The target is a Vibrio enzyme that generates urea and glyoxylate.

Target sequence: MKTLELEPLTKSGFEPFGEVIETEESDFFFINSESGQRFHGLGEVSVEDDTNPLISIVRAKGVSSSIKIDLLEKHPIGSQAFFPLNGERFIVVVAEGGDEIDESTIKAFVSNGKQGVNYRQNAWHYLLFAWNKDTDFLTVDRAGEDNCIVRHLSEEFIIQL

Starting nanobody binder, numbered sequentially like the target: QVQLVESGGGVVQAGGSLRLSCAASGSGYRIYSMAWYRQAPGNVRRLVAAINLGTGSTNYEDSVRGRFTISRDNAENTVSLQMNSLKPEDTAIYYCNVVASRGGSYTAFQSWGQGTQVTVSS

Co-folded model of the target and the binder:
């Protein structure tokens, strides 16, 4: 059993897996006679077929005990974005790999409360969970079925919360 | 919510065989993965075997490879673990694991069975 240490969620650290949705250190331009700032293109929604992306809210119960990371999933047909609506921190677990997971690359990131993620198509990640407090996540992902592949990990990983 | 019914555990002599079964039920869910894990006393729960229900691909712990076979039964969302050439070190509580989502949603969750005891005596 291996303990995954939490790393700060950063654009550079998360780059193999997708985008970090945040305004800090992100480019913007002014709109509406400088009464607004648009932080443009923080993530790109992909859909490989003719379905539409959906905007949803996932209400997740908070978890405050240790979490075993037994498996990862990926979405081969589209991207998946999550943004917490209430300023809550959350944890994402990711790994590199193609058809198989490269378990030597598994990482856990913790957000700072002002961040979301957009998982790139085919990025290996753990199932969504909320840290400590119940959290509503704005979610953007593909409508339709058959967009989930699961692989069980051969080593055992744990996050101490 | 997905309901899991496990069966097939029991006591068997070393060298014997058992077949575990796990049926997942629940209207409106899509099942992506089913797996068996085991936990021996004083140890952590470890993967034994898994099957991806979409692709049919399987994965096994090294110590059971060639002895155990996970397969999808004729009944939808039912998997079996055929355990041959059982050894005392296979003694554990065996748990069924399911990864599912509601409808066409990507937001998946796990469900676990209550566990079934397998005891291999010498």
């Amino acid at each position: 059993m291996k303990t995954l240490e939490l790393e700060p969620l950063t654009k550079s650290g998360f780059e193999p897996f997708g985008e970090v949705i945040e305004t800090e250190e992100s480019d913007f331009f002014f709109i509406n006679s400088e009464s607004g700032q648009r932080f443009h293109g923080l993530g790109e929604v992909s859909v490989e077929d003719d379905t539409n992306p959906l905007i949803s809210i996932v209400r997740a119960k908070g978890v405050s005990s240790s979490i075993k990371i037994d498996l990862l999933e990926k979405h081969p047909i589209g991207s998946q974005a999550f943004f917490p609506l209430n300023g809550e921190r959350f944890i994402v677990v990711v790994a590199e790999g193609g058809d198989e997971i490269d378990e030597s690359t598994i990482k856990a990131f913790v957000s700072n409360g002002k961040q979301g993620v957009n998982y790139r198509q085919n990025a290996w990640h753990y199932l969504l969970f909320a840290w400590n407090k119940d959290t509503d996540f704005l979610t953007v992902d593909r409508a339709g079925e058959d967009n989930c592949i699961v692989r069980h990990l051969s080593e055992e990983f744990i996050i101490q919360l | 919510q997905v309901q899991l019914v496990e069966s097939g555990g029991g006591v068997v002599q070393a060298g014997g065989s058992l077949r575990l079964s796990c049926a997942a039920s629940g209207s409106g869910y899509r099942i992506y993965s089913m797996a068996w894990y085991r936990q021996a006393p004083g140890n952590v729960r470890r993967l034994v075997a898994a099957i991806n229900l979409g692709t049919g691909s399987t994965n096994y712990e090294d110590s059971v490879r060639g002895r155990f076979t996970i397969s999808r039964d004729n009944a939808e969302n039912t998997v079996s673990l055929q355990m041959n050439s059982l050894k005392p070190e296979d003694t554990a509580i065996y748990y069924c694991n399911v990864v599912a989502s509601r409808g066409g949603s990507y937001t998946a969750f796990q469900s676990w069975g209550q566990g079934t005891q397998v005891t291999v005596s010498s």

Nothing here was tested at the bench: all structures and binding outcomes are computational predictions.

What does Y32G do to the binder's CDR1, where Tyr32 rests against target Cys148? The variant scores below the starting design, which remains the incumbent. Its placement on the target is uncertain, so no new contacts can be read. Glycine probably gives up useful surface and loosens the loop.

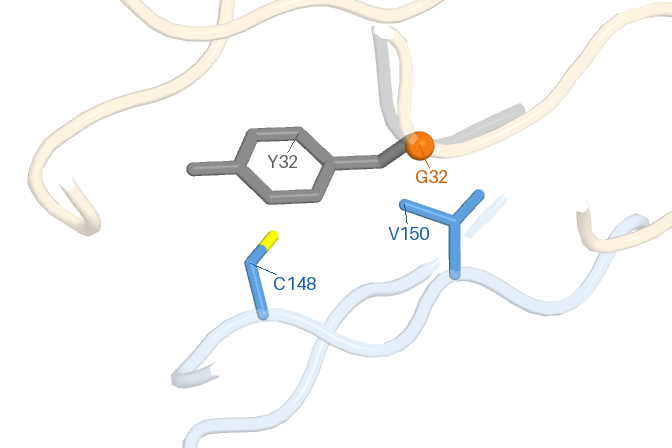
Y32G near target Cys148 and Val150, with the old side chain gray, the new one orange and target residues blue. The close-ups each come from a single predicted structure, whose polar contacts are dashed; the description keeps to bonds found in a majority of the models.

How does T107I fare in CDR3, where Thr107 only grazes target Val58 and Gln80? Predicted binding is improved, and the edit is kept. Ile107 lies against target Val58, Phe82 and Leu128, a hydrophobic patch that likely suits a larger, nonpolar side chain.

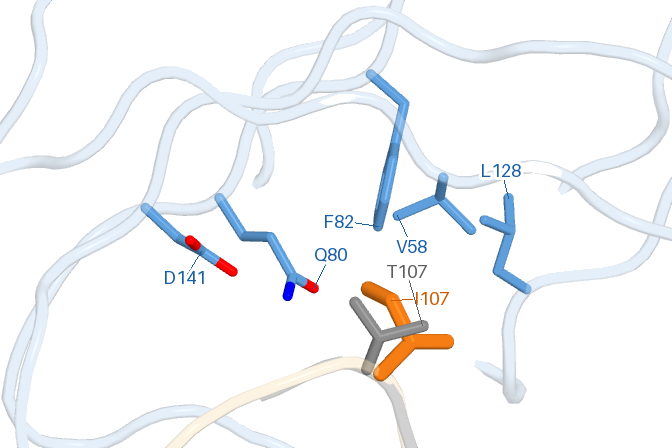
T107I with target Val58, Gln80, Phe82 and Leu128.

What about Y106H next door, given that Tyr106 has no persistent partner in the incumbent? This variant scores far above the incumbent and replaces it. His106 nestles against target Asp141, Arg142 and Asp146 and hydrogen-bonds to the backbone of Arg142 and Gly144, while its own backbone bonds to Gln80 and Asp146. Binder Ile107 loses target Leu128, but the compact, polar ring seems to anchor CDR3.

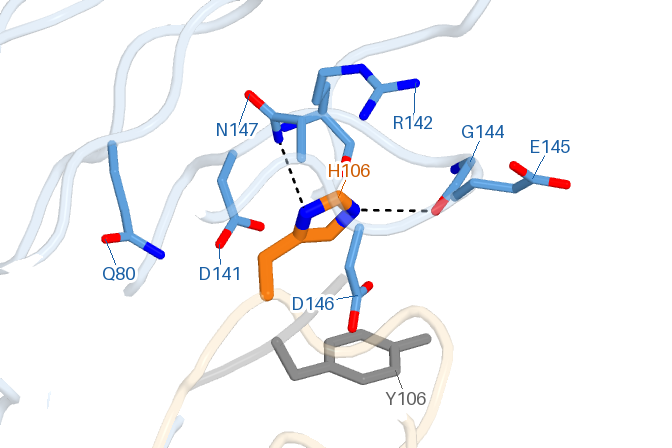
Y106H with target Gln80, Asp141, Arg142, Gly144 and Asp146.

What follows from A108I, at a CDR3 alanine that brushes target Glu73, Leu127 and Cys148? Predicted binding is sharply reduced. Ile108 presses against those same residues, but binder His106 loses its bond to Gln80, and Ser33 and Val99 lose target Val150 and Leu71, respectively. The branched side chain may wedge the surfaces apart.

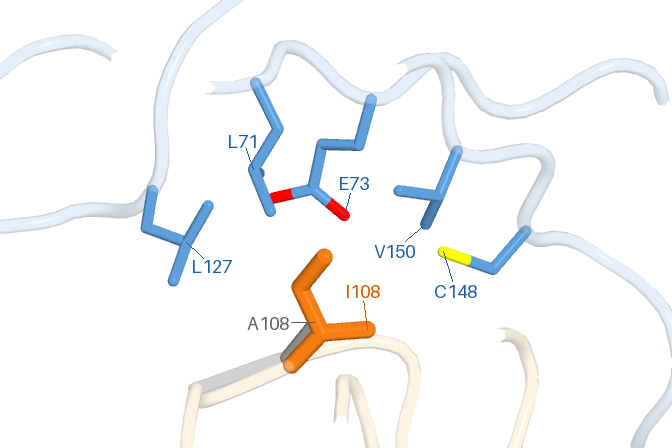
A108I with target Glu73, Leu127 and Cys148.

How does Y32F compare, now that binder Tyr32 touches target Asp146 and Cys148 and hydrogen-bonds to the former? It is superior by the score and becomes the incumbent. Phe32 keeps both neighbors without the hydrogen bond, and binder Tyr37 loses its bond to the target's Asp70 backbone. The ring appears to matter more than the hydroxyl, though the contacts do not explain the gain.

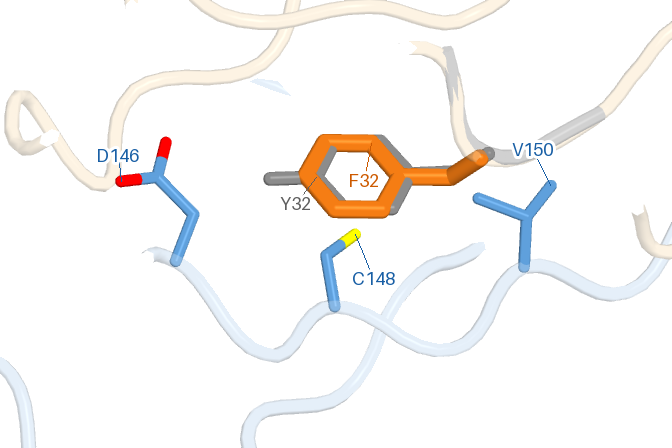
Y32F with target Asp146, Cys148 and Val150.

What happens with S105D, where CDR3's Ser105 lightly contacts target Asp141 and Asp146? The edit is predicted to diminish binding greatly. Asp105 meets target Glu145, Asp146 and Asn147 and bonds to the backbone of the latter pair, but binder Arg30, Phe32 and Ser101 lose contacts with Asp146. Negative charge is probably unwelcome beside this acidic loop.

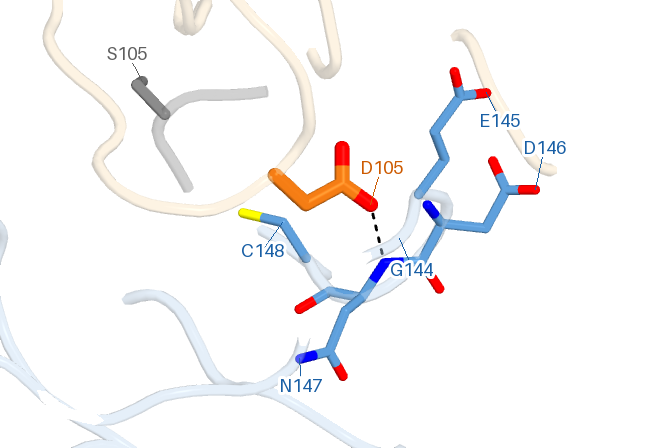
S105D with target Glu145, Asp146 and Asn147, the old binder overlaid on the new pose.

What is the effect of Q110H, when CDR3's Gln110 leans on target Leu71 and Leu127 and hydrogen-bonds to Tyr126? The variant scores far below the incumbent. No reliable binding arrangement emerges, so the cause is open; histidine may be unable to match glutamine's flexible reach.

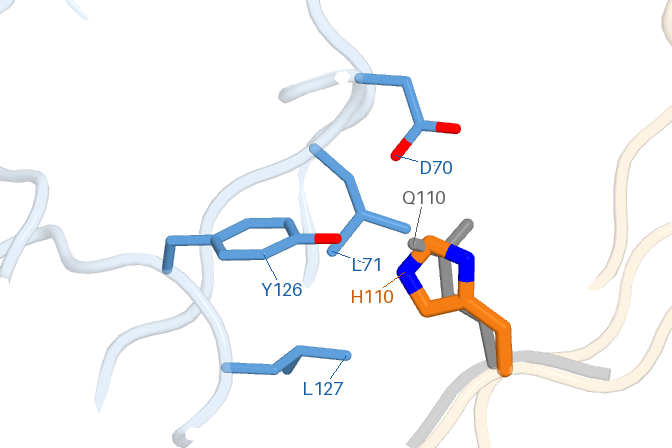
Q110H with target Leu71, Tyr126 and Leu127.

How does N52Y+A108S perform? CDR2's Asn52 skims target Ile149 and Val150, while Ala108 still sits loosely by Glu73, Leu127 and Cys148. The pair is predicted to boost binding, and both edits carry forward. Tyr52 covers target Val150, Arg151 and His152 and bonds to the His152 backbone, while Ser108 hydrogen-bonds to Glu73. Broader coverage and a small donor facing an acid could both help, but neither edit is tested alone.

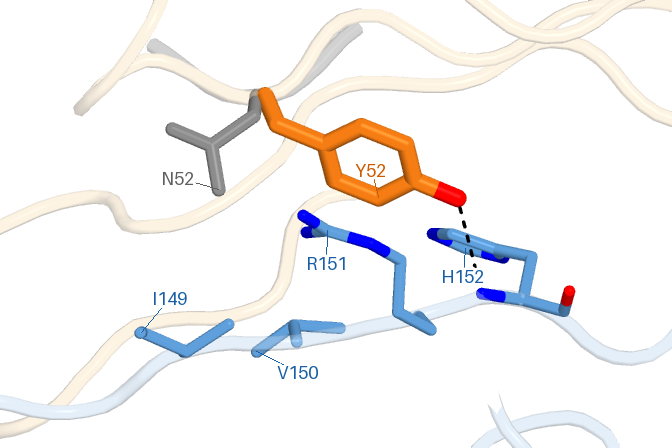
N52Y with target Ile149, Val150, Arg151 and His152.

What does S108D make of the site where binder Ser108 bonds to target Glu73? By the score it is far inferior. Asp108 finds no lasting partner, the binder shifts, and its CDR1 loses contacts with target Asp146 and Val150, despite gains at binder Ile107 and Gln110. Repulsion from Glu73 is the likely cause.

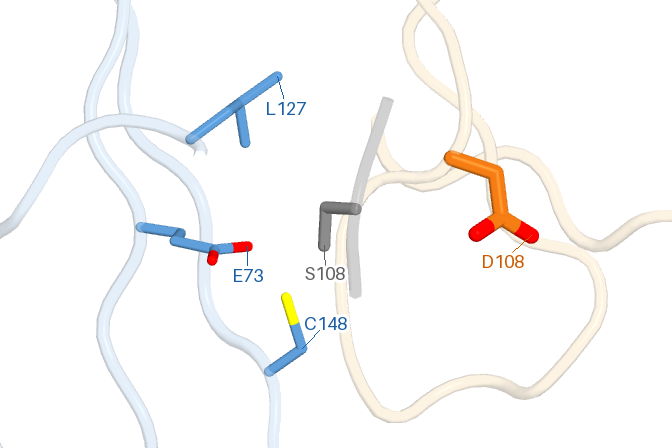
S108D with target Glu73, Leu127 and Cys148.

Where does Y52Q+N97M land? Binder Tyr52 spans target Val150 to His152, and CDR3's Asn97 hardly reaches Leu71 and His152. Predicted binding is much reduced. Gln52 offers only a hydrogen bond to the Val150 backbone, while Met97 fills in against Leu71 and His152. Losing the aromatic surface may be costly, but the two effects cannot be separated.

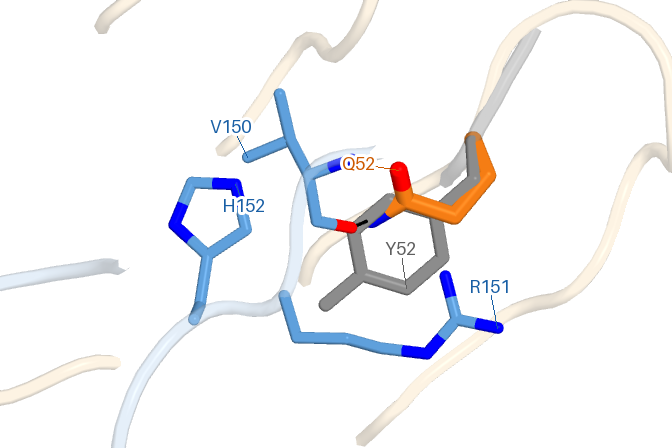
Y52Q with target Val150, Arg151 and His152.

What comes of G103Y, at a CDR3 glycine in faint contact with target Asp146? It scores well below the incumbent. Tyr103 merely brushes target Glu145, and although binder His106 gains Asn147, CDR1 again loses contacts with Asp146 and Val150. The loop may depend on glycine's backbone freedom.

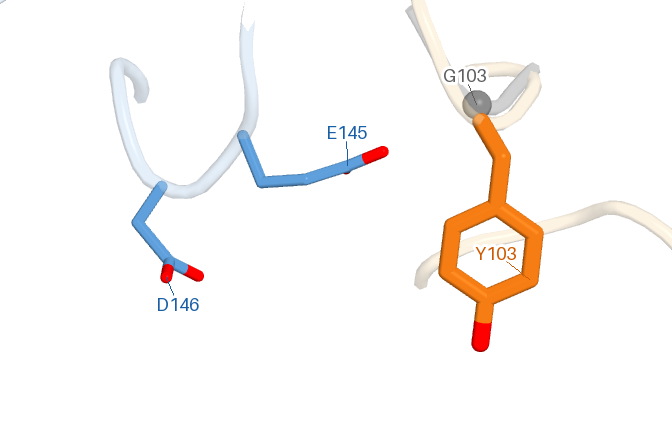
G103Y with target Glu145 and Asp146.

How does H106P behave, given binder His106's hydrogen bonds to target Gln80, Arg142, Gly144 and Asp146? The edit is predicted to diminish binding. Pro106 sits against target His75, Asp141 and Ala143, and binder Gly104 gains a backbone bond to Gly144, but the same CDR1 contacts disappear. Proline has neither a polar side chain nor a backbone NH, which probably explains why histidine's network is lost.

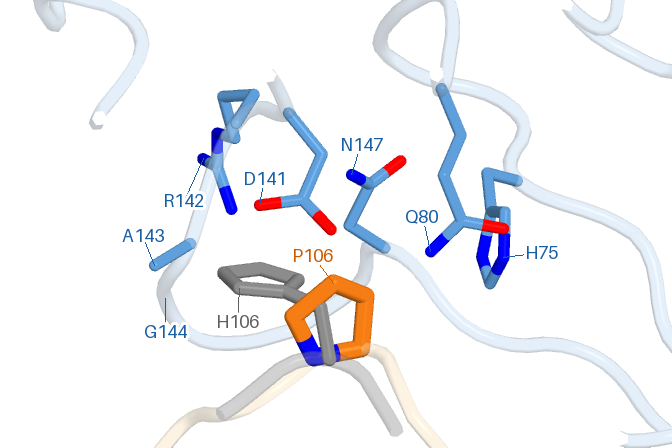
H106P with target His75, Gln80, Asp141 and Ala143.

What does N97R bring, with binder Asn97 only just touching target Leu71 and His152? This variant is inferior by the score. Arg97 forms a salt bridge with target Asp70 and contacts His152, but the binder moves, trading those CDR1 contacts for new bonds to Gly144 and Asp146. Accommodating the long side chain may cost more than the salt bridge returns.

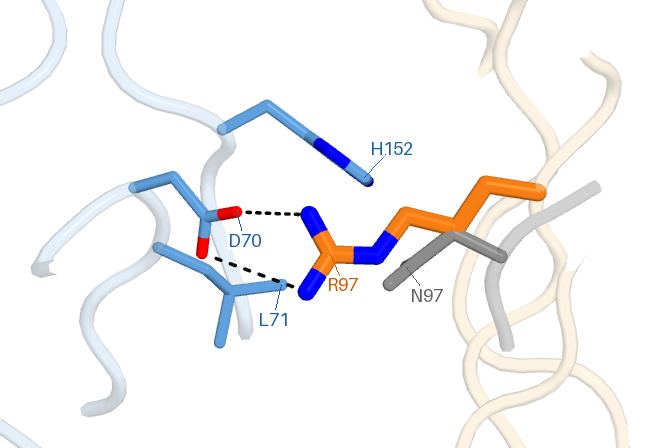
N97R with target Asp70, Leu71 and His152.

How does G104D+I107H turn out? The backbone of binder Gly104 bonds to target Asp146, and Ile107 rests on Val58 and Phe82. Predicted binding falls steeply. Asp104 loses that bond and only grazes target Gly144, while His107 keeps isoleucine's neighbors; nearby contacts also rearrange. An acid by the acidic loop or a polar ring on the hydrophobic patch could be responsible, or both.

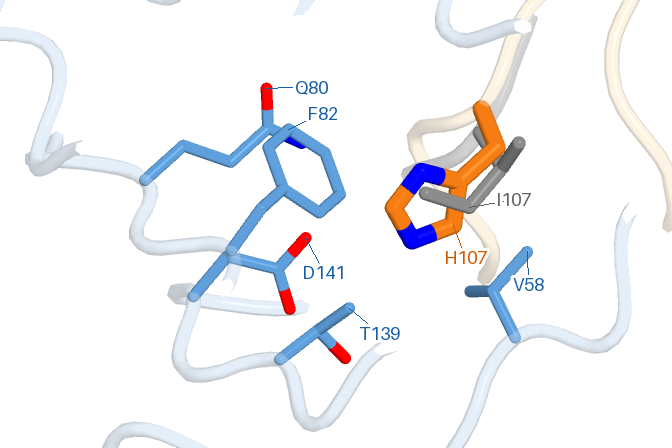
I107H with target Val58, Gln80 and Phe82.

What does F32Q change, where binder Phe32 lies across target Asp146, Cys148 and Val150? The variant scores far below the incumbent. Gln32 retains Cys148 and Val150 but not Asp146. Binder Ser101 also loses its bond to Asp146, Arg30 swaps a hydrogen bond there for a salt bridge, and Ser33 loses Val150. As with glycine, the missing aromatic ring is a plausible reason.

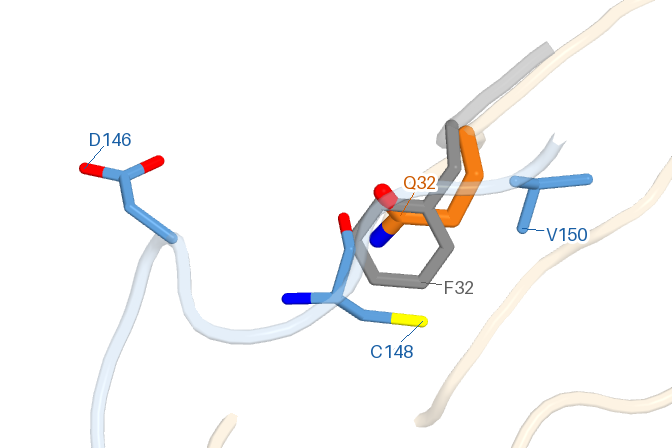
F32Q with target Asp146, Cys148 and Val150.

The best design overall carries Y32F+N52Y+Y106H+I at position 107 (T107I), together with A108S. It scores far above the start, and its interface is predicted with confidence.

Final sequence: QVQLVESGGGVVQAGGSLRLSCAASGSGYRIFSMAWYRQAPGNVRRLVAAIYLGTGSTNYEDSVRGRFTISRDNAENTVSLQMNSLKPEDTAIYYCNVVASRGGSHISFQSWGQGTQVTVSS

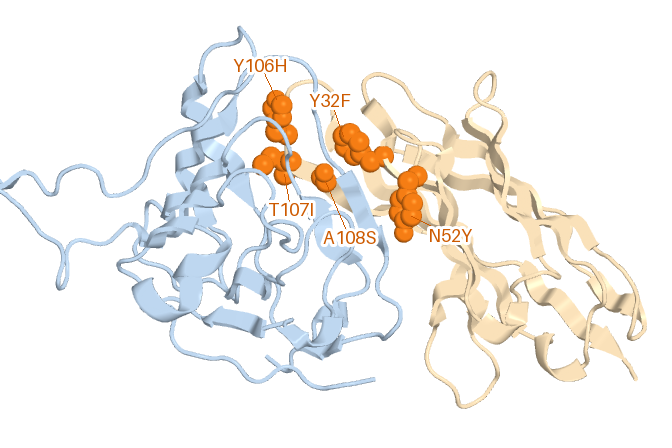
The whole final complex, with the target pale blue, the binder pale orange and side chains that differ from the start as orange spheres.

For this target, the predictions favor a CDR3 anchored by histidine at 106, which hydrogen-bonds into the target's Arg142 to Asp146 stretch. They also favor a hydrophobic residue at binder position 107 against target Val58 and Phe82, a small one such as serine at 108 facing Glu73, and glutamine at 110 reaching Tyr126. Phenylalanine suits binder position 32, over target Cys148 and Val150. Tyrosine appears to suit 52, along Val150 to His152, though it was only changed alongside other edits.

The modelled interface also rests on unedited binder residues: Ser33, Ala35, Tyr37, Leu47 and Ala50 surround target His152, while Arg30 and Arg45 pair with Glu145 and Asp70. The predictions disfavor acids in CDR3 near the target's Glu73, Glu145 and Asp146, bulky replacements at binder positions 97, 103 and 108, proline at 106, and removal of the ring at 32. A new contact is worth having only when weighed against those it displaces.